# Fitting an antibody to a DUF5678 domain

A glutamate on one of the target's strands keeps unusual company: the starting antibody offers it hydrogen bonds, yet also places a negative charge beside it. The target is a DUF5678 domain-containing protein from a Candidatus Pacearchaeota archaeon, and the binder is an antibody Fv. Every structure and binding outcome here comes from computational prediction rather than measurement.

Target sequence: MITNTLAIELKSFETDFIFFQNKKADLRQDFLNKFVAIKGGEVIAFGNSIEEVNKILEGKSIDPAKTVIEFVSEEEGIMVL

Starting design: VH: QVQLQQSDAELVKPGASVKISCKASGYSFTLTSMHWAKQKPEQGLEWIGYINPYTGTTKYNEKFKGKATLTADKSSSTAYMQLNSLTSEDSAVYFCKRDLVNHWGQGTTLTVSS VL: DIQMTQSPASLSVSVGETVTITCRASENIKGSLAWYQQKQGKSPQLLVYAADRLEDGVPSRFSGSGSGTQYSLKINSLQSEDFGSYYCQHDKLHPWTFGGGTRLEIK

Modelled complex:
């Protein structure tokens, strides 16, 4: 059971990370320069910092550690030089 | 530029069914869940349920189980709500609303009269 | 289900006054509360989410506050375009429920 539960959680996390990667350009339209939390194949929270997103998730009784939290940047792979 | 365009007002007889549509444009339809709400003129707002168009998962307010059925068509970026076994109590304005962000459909007025 | 009790049901005020609308939840909703404004014949529009976060584009004369079971929407220096109905809504757990609404009328 615990091993099966962990495998389900890892696959869910992988699916949600793929969701983020596939939706990057679309996310810029609504969430540019925001952190987004993804769970179950959807954005479920956003904010200006990870702390803000965690607070929103905890208010909804959602464990932030079980979500994909990513920053929505203007350009893929470009860093400030 | 995000738009949720709902289908036109409906006038139907008791016992019939109706299917209200909500066509999304200006964003990726599967990015967030779509919610539905009911508003009667003097009774305020009630949440009906949601559909996650990416996974197809639905959740319903128990009050509306058996009354409402939520579906989504990814290819047309359209969410649907079917209401069954209509009575005068179903006469209301129905809204679709995107989760998290301030994007609402314009509302669809349903009138159930004999 | 979580019950949302909103007061007052209606209010007549003059432009420039400060208005406070309150919403009480039947149990702790941990700040999972939104405020909406609705004009006659239009869809609701989000003003405040997460109890105290102002939606982008909403004038700063609007503010939300509260915690636990008690929440408030405050409108400072009321403008003529602020008339309409206001609703609170919790999104802590399903089903989401709304307060009964407050109709704000400008004298």
């Amino acid at each position: 059971m615990i091993t099966n539960t962990l495998a389900i959680e890892l696959k869910s996390f992988e699916t949600d990370f793929i969701f983020f990667q596939n939706k990057k350009a679309d996310l810029r339209q609504d969430f540019l320069n925001k952190f987004v939390a993804i769970k179950g194949g959807e954005v479920i929270a956003f904010g200006n910092s990870i702390e803000e997103v965690n607070k929103i998730l905890e208010g909804k009784s959602i464990d932030p550690a079980k979500t994909v939290i990513e920053f929505v940047s203007e350009e893929e792979g470009i860093m400030v030089l | 530029q995000v738009q949720l365009q709902q289908s036109d007002a409906e006038l139907v007889k008791p016992g019939a069914s109706v299917k209200i549509s909500c066509k999304a444009s200006g964003y990726s339809f599967t990015l967030t869940s779509m919610h539905w709400a009911k508003q009667k003129p003097e009774q305020g707002l009630e949440w009906i349920g949601y559909i996650n168009p990416y996974t197809g998962t639905t959740k319903y307010n128990e009050k509306f189980k058996g009354k409402a059925t939520l579906t989504a068509d990814k290819s047309s970026s359209t969410a649907y709500m079917q209401l069954n076994s209509l009575t005068s109590e179903d006469s209301a304005v129905y809204f679709c609303k995107r989760d998290l962000v301030n994007h609402w459909g314009q509302g669809t007025t349903l009138t159930v009269s004999s | 289900d979580i019950q949302m009790t909103q007061s007052p049901a209606s209010l007549s005020v003059s432009v420039g006054e400060t208005v406070t609308i309150t919403c009480r939840a039947s149990e702790n909703i941990k700040g999972s509360l939104a405020w909406y404004q609705q004009k006659q014949g239009k869809s609701p529009q989000l003003l405040v989410y997460a109890a105290d976060r102002l939606e982008d584009g909403v004038p700063s004369r609007f503010s939300g506050s509260g915690s636990g079971t008690q929440y408030s929407l405050k409108i400072n220096s009321l403008q003529s375009e602020d008339f309409g109905s206001y609703y609170c809504q919790h999104d802590k757990l399903h089903p989401w429920t709304f307060g009964g609404g407050t109709r704000l009328e400008i004298k």

Numbering runs sequentially along each chain. Binder residues are marked heavy or light, and all others belong to the target.

That glutamate, Glu42, hydrogen-bonds to heavy Ser33 and lies near heavy Asp99. The heavy chain covers its strand and the helical face from Phe19 to Phe31, while the light chain reaches from Glu52 to Ser61.

## The CDR2 loops and light CDR3

The pair of heavy Tyr54Ile and light Arg53Gln is predicted to be detrimental to binding relative to the starting design. In heavy CDR2, the tyrosine rests against Phe19 and Gly41, whereas isoleucine only grazes Gly41, and heavy Asn52 loses its hydrogen bond to the Gly40 backbone. In light CDR2, glutamine still touches Glu52 but cannot replace arginine's salt bridge. Gains elsewhere, including a salt bridge from light Asp56 to Lys34, apparently do not compensate. Neither mutation can be blamed alone, and the starting design remains the current lead.

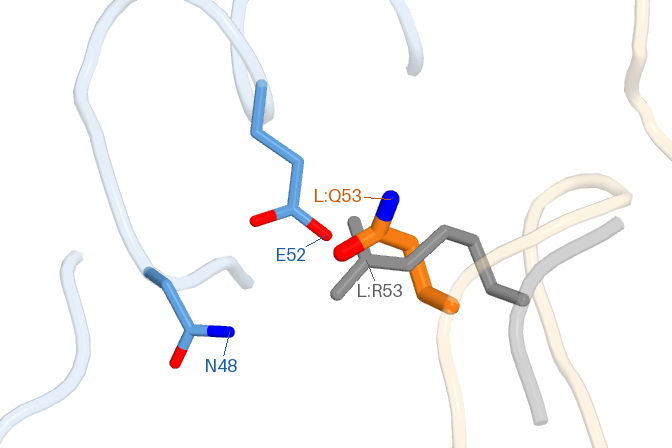
Light Arg53Gln, with the old side chain in gray, the new one in orange, and target Asn48 and Glu52 in blue. Only one of the repeated predictions is pictured each time, with dashes for its possible hydrogen bonds; only those that persist from model to model count as bonds in the text.

If light Lys92His is tested, it is expected to come out ahead of the current lead. The lysine, in CDR3, hydrogen-bonds to Ser61. Histidine keeps that bond and also bonds to the Gly59 backbone, while light Ser32 settles against Gly59. A compact ring with polar nitrogens plausibly suits this helix end, where backbone groups are available for bonding. This variant becomes the current lead.

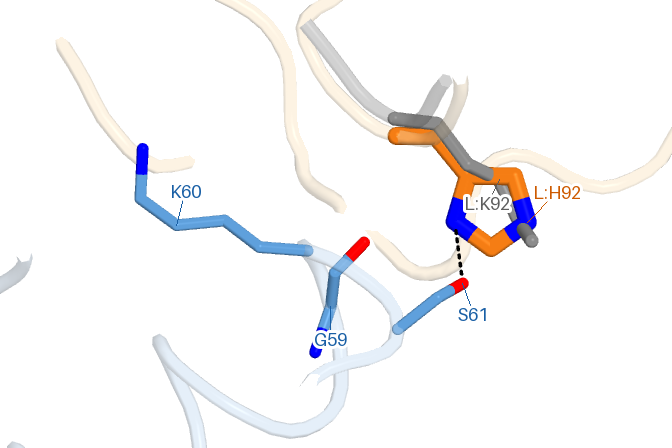
Light Lys92His with target Gly59, Lys60 and Ser61.

Next to the current lead, the light Leu93His variant is predicted to bind about equally well. Either side chain only brushes Ser61, so this CDR3 position seems peripheral. A new contact between light Ala50 and Ile56 brings no clear benefit, and the leucine stays.

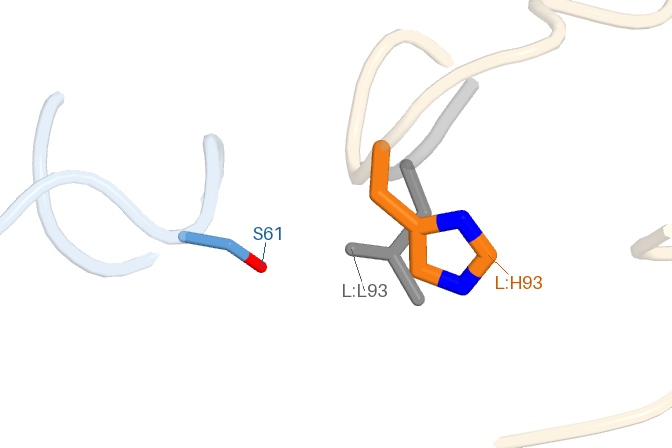
Light Leu93His with target Ser61.

Heavy Tyr54Leu is computed to be affinity-neutral. In the current lead, the tyrosine lies against Phe19, Lys23 and Gly41. Leucine gives up Lys23 but keeps the others, suggesting that an aromatic ring is unnecessary here. The mutation is not carried forward.

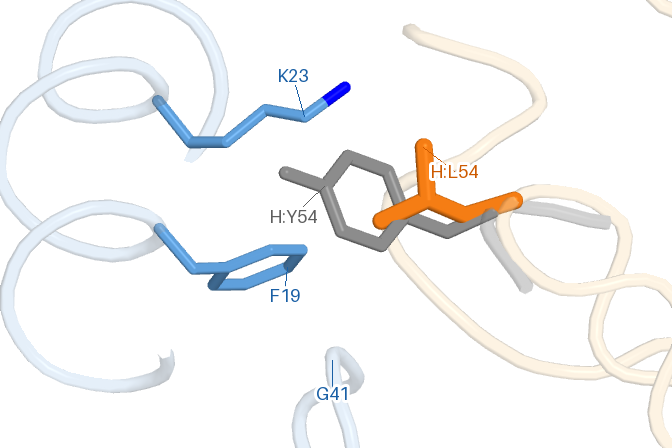
Heavy Tyr54Leu with target Phe19, Lys23 and Gly41.

With heavy Tyr54Trp in place, the binder is expected to hold the target much as before. The larger ring meets the same residues as tyrosine, while heavy Ser28 loses its hydrogen bond to Lys23. The extra bulk appears to find nothing new, and the current lead stands.

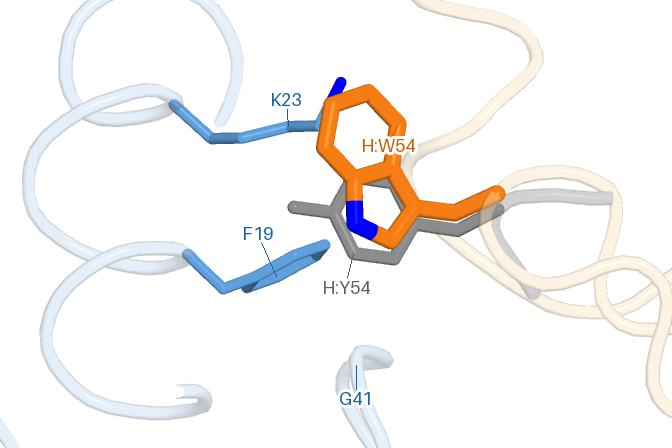
Heavy Tyr54Trp with target Phe19, Lys23 and Gly41.

Heavy Tyr54Gln is predicted to be neutral for binding relative to the current lead. Glutamine retains only the Phe19 contact. Tyrosine stays, but aromatic, aliphatic and polar side chains can all serve here. The tolerated ones all reach Phe19, which the earlier isoleucine does not, although its companion mutation clouds that comparison.

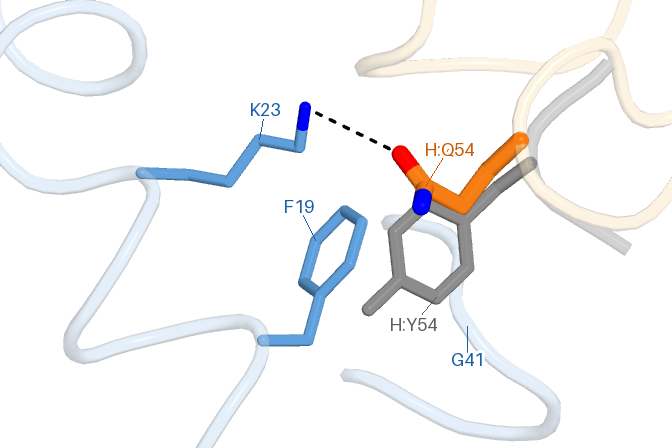
Heavy Tyr54Gln with target Phe19, Lys23 and Gly41.

## Heavy CDR3 and the helix end at Gly59

If heavy Asp99Asn is tested, it is expected to fall far behind the current lead. Removing a negative charge near Glu42 might seem to relieve repulsion. However, the modelled antibody takes up a different position, with asparagine hydrogen-bonding to Asp30 and the Asp26 backbone. The aspartate may help maintain the original CDR3 arrangement, though its contacts do not show how. It is retained.

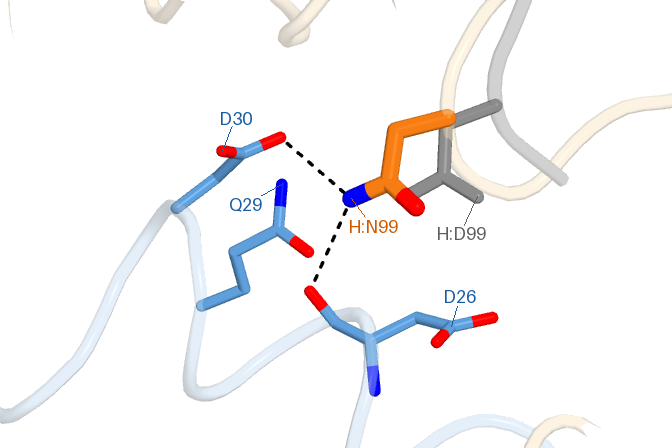
Heavy Asp99Asn with target Asp26, Gln29 and Asp30, the old binder laid onto the new pose.

Compared with the current lead, the light Ser32Glu variant is predicted to bind much worse. The CDR1 serine both touches Gly59 and hydrogen-bonds to its backbone. Glutamate merely touches it, and light His92 loses its bond to Ser61, although light Asp91 gains a backbone hydrogen bond to Lys60. Glutamate is longer and lacks serine's donor hydroxyl, which probably makes it a poor fit. Serine stays.

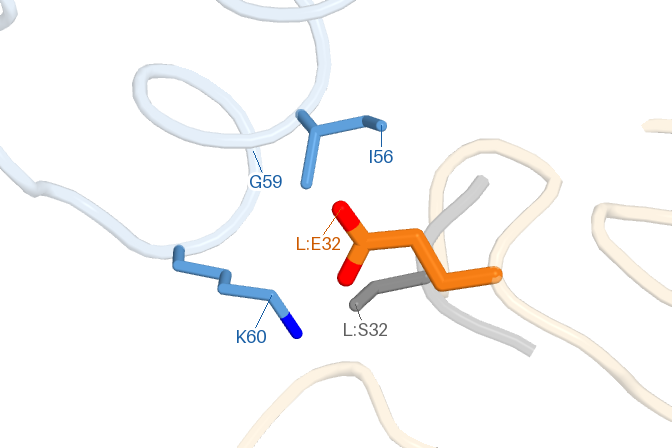
Light Ser32Glu with target Ile56, Gly59 and Lys60.

Light His92Leu is computed to be strongly affinity-reducing. Leucine leans on Lys60, but its side chain cannot hydrogen-bond to Gly59 or Ser61. Other contacts shift too: light Lys30 meets Gly59, while light Ser32 loses its packing there and heavy Leu100 leaves Ala45. Nonpolar contact seems a poor exchange for histidine's polar bonds, and the mutation is dropped.

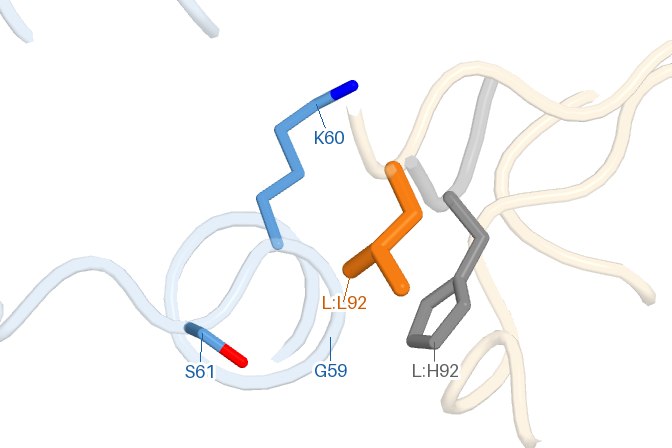
Light His92Leu with target Gly59, Lys60 and Ser61.

## Heavy CDR1 and the CDR3 loops

With heavy Leu31Ile in place, the binder is predicted to bind about as before. The CDR1 leucine nestles among Phe19, Lys23, Asp26 and Leu27, and its backbone hydrogen-bonds to that of Val43. Isoleucine loses Phe19 and the backbone bond, and heavy Ser28 releases Lys23. The remaining packing against the helix may be enough, but leucine is kept.

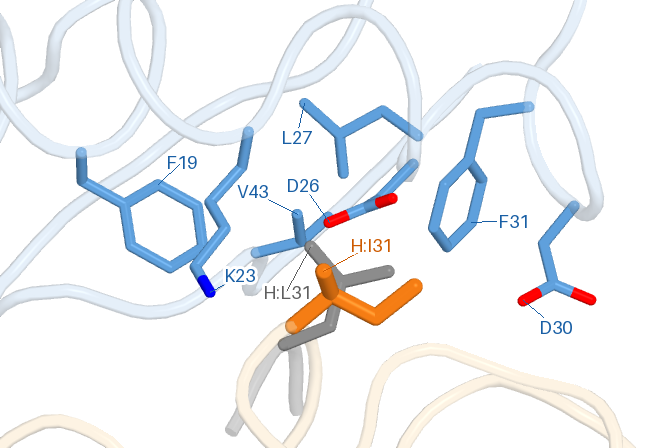
Heavy Leu31Ile with target residues including Phe19, Lys23, Asp26, Leu27 and Val43.

Heavy Ser28Thr is expected to be neutral for binding relative to the current lead. Threonine preserves the hydroxyl, along with the hydrogen bond and packing at Asp26, but loses the bond to Lys23. That bond again looks dispensable, and the current lead is unchanged.

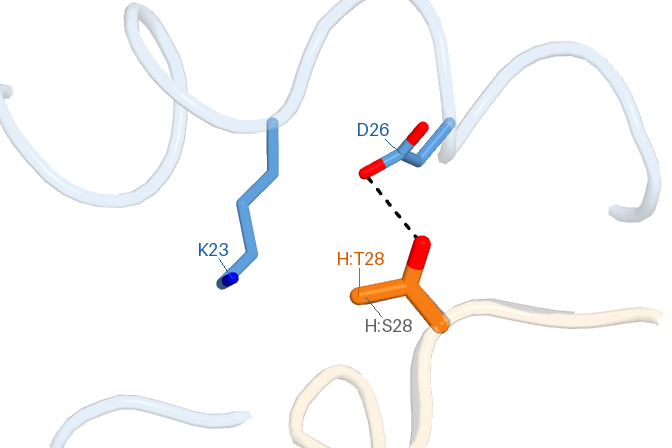
Heavy Ser28Thr with target Lys23 and Asp26.

If heavy Leu100Arg is tested, it is predicted to finish far behind the current lead. This CDR3 leucine lies along Val43, Ile44, Ala45 and Phe46, of which arginine keeps only Phe46. Heavy Val101 also loses Phe31, and heavy Ser28 loses Lys23. A charged group is probably costly on so hydrophobic a strand, and leucine stays.

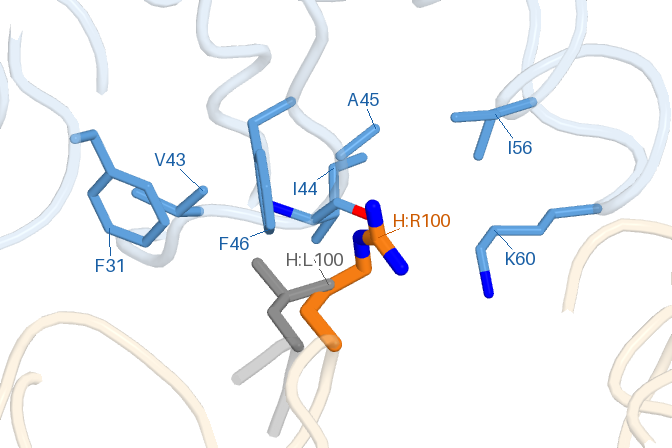
Heavy Leu100Arg with target residues including Phe31, Val43, Ile44, Ala45 and Phe46.

Next to the current lead, the light His92Phe variant is modelled as binding much worse. Phenylalanine rests on Gly59 without histidine's hydrogen bonds, and light Ser32 loses its packing there. Together with the leucine result, this suggests that histidine's polar atoms matter more than its being a ring. Histidine is retained.

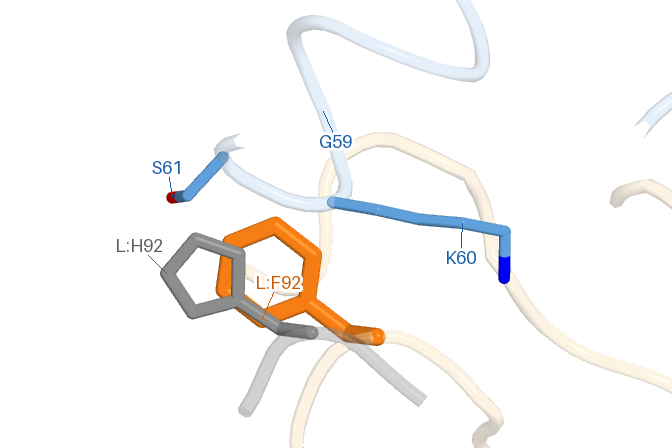
Light His92Phe with target Gly59, Lys60 and Ser61.

Heavy Leu31Glu is computed to be strongly affinity-reducing. The variant cannot be placed reliably on the target, so its contacts are unknown. Since isoleucine is tolerated, a reasonable inference is that the site dislikes a negative charge beside Leu27 and Asp26. The mutation is discarded.

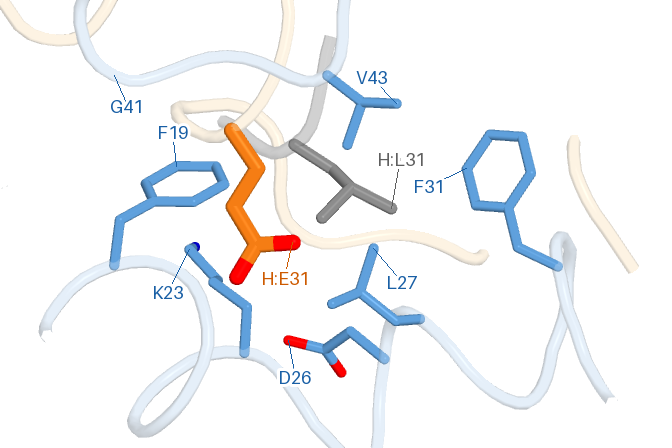
Heavy Leu31Glu laid onto the earlier design's pose, with target residues including Phe19, Lys23, Asp26 and Leu27.

## Around Phe31 and the light-chain rim

With heavy Val101Phe and light Arg53Ile in place, the binder is predicted to bind more tightly. In heavy CDR3, valine touches only Phe31, whereas phenylalanine reaches Phe46 too, plausibly building an aromatic cluster. On the light chain, isoleucine scarcely meets Glu52, giving up arginine's salt bridge but also removing a positive charge near Lys55. Meanwhile heavy Ser28 moves its hydrogen bonding from Lys23 and Asp26 to Asp30, which heavy Leu31 now touches. Neither mutation can take the credit alone, and both enter the current lead.

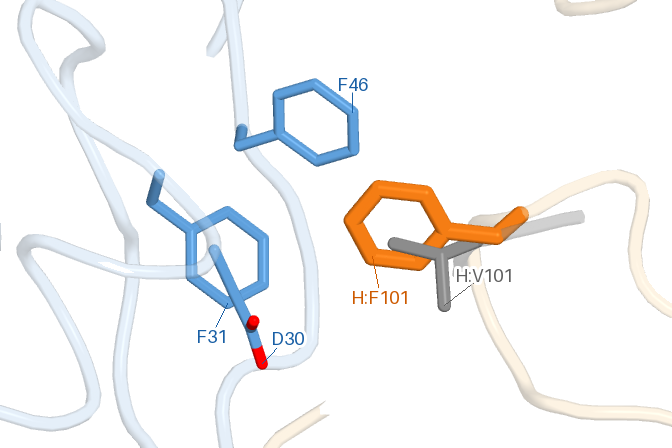
Heavy Val101Phe with target Asp30, Phe31 and Phe46.

Heavy Arg98Tyr is expected to be detrimental to binding relative to the current lead. The CDR3 arginine forms a salt bridge with Asp30, while tyrosine finds no lasting contact. New hydrogen bonds from heavy Thr32 to the Val43 backbone and from light Tyr49 to Glu52 seem not to repay the loss. Arginine stays.

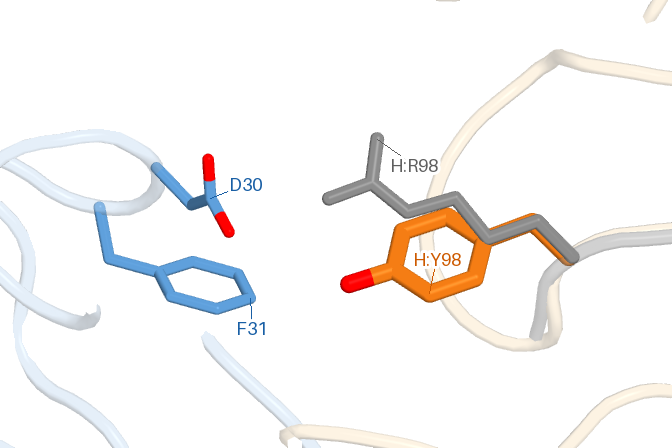
Heavy Arg98Tyr with target Asp30 and Phe31.

If light Lys30Tyr is tested, it is predicted to come out about level with the current lead. The CDR1 lysine only skims Glu58 and Gly59, and tyrosine skims Gly59. Neither seems engaged enough to matter, and a new contact between heavy Asn52 and Glu42 makes no evident difference. Lysine is kept.

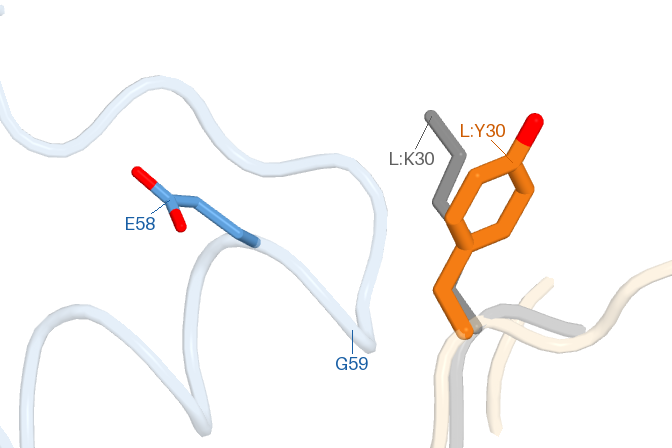
Light Lys30Tyr with target Glu58 and Gly59.

## The whole interface

The best design carries light Lys92His, heavy Val101Phe and light Arg53Ile. It is predicted to bind far better than the starting design, and its interface is modelled with confidence.

Final design: VH: QVQLQQSDAELVKPGASVKISCKASGYSFTLTSMHWAKQKPEQGLEWIGYINPYTGTTKYNEKFKGKATLTADKSSSTAYMQLNSLTSEDSAVYFCKRDLFNHWGQGTTLTVSS VL: DIQMTQSPASLSVSVGETVTITCRASENIKGSLAWYQQKQGKSPQLLVYAADILEDGVPSRFSGSGSGTQYSLKINSLQSEDFGSYYCQHDHLHPWTFGGGTRLEIK

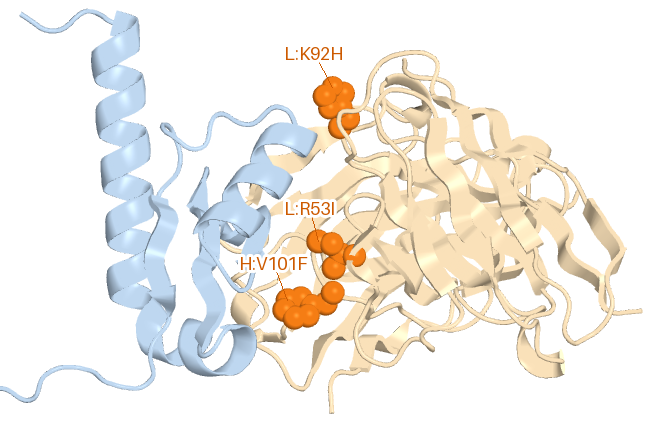
The final complex, with the target in pale blue, the binder in pale orange and side chains that differ from the start as orange spheres.

The predictions favor a hydrophobic center: leucine or isoleucine at heavy 31 against the helix, and leucine at heavy 100 along the strand. They also favor phenylalanine at heavy 101, reaching Phe31 and Phe46, at least when paired with light Ile53. Around this center they prefer specific polar partners, with heavy Arg98 at Asp30, and light Ser32 and light His92 hydrogen-bonding at the helix end around Gly59. Heavy 28 and 54 and light 30 and 93 allow some variation.

The changes to avoid, by these predictions, are charged side chains at heavy 31 or 100, glutamate at light 32, nonpolar residues at light 92, and loss of the Asp30 salt bridge. They also favor keeping heavy Asp99 over asparagine, however awkward its charge looks beside Glu42.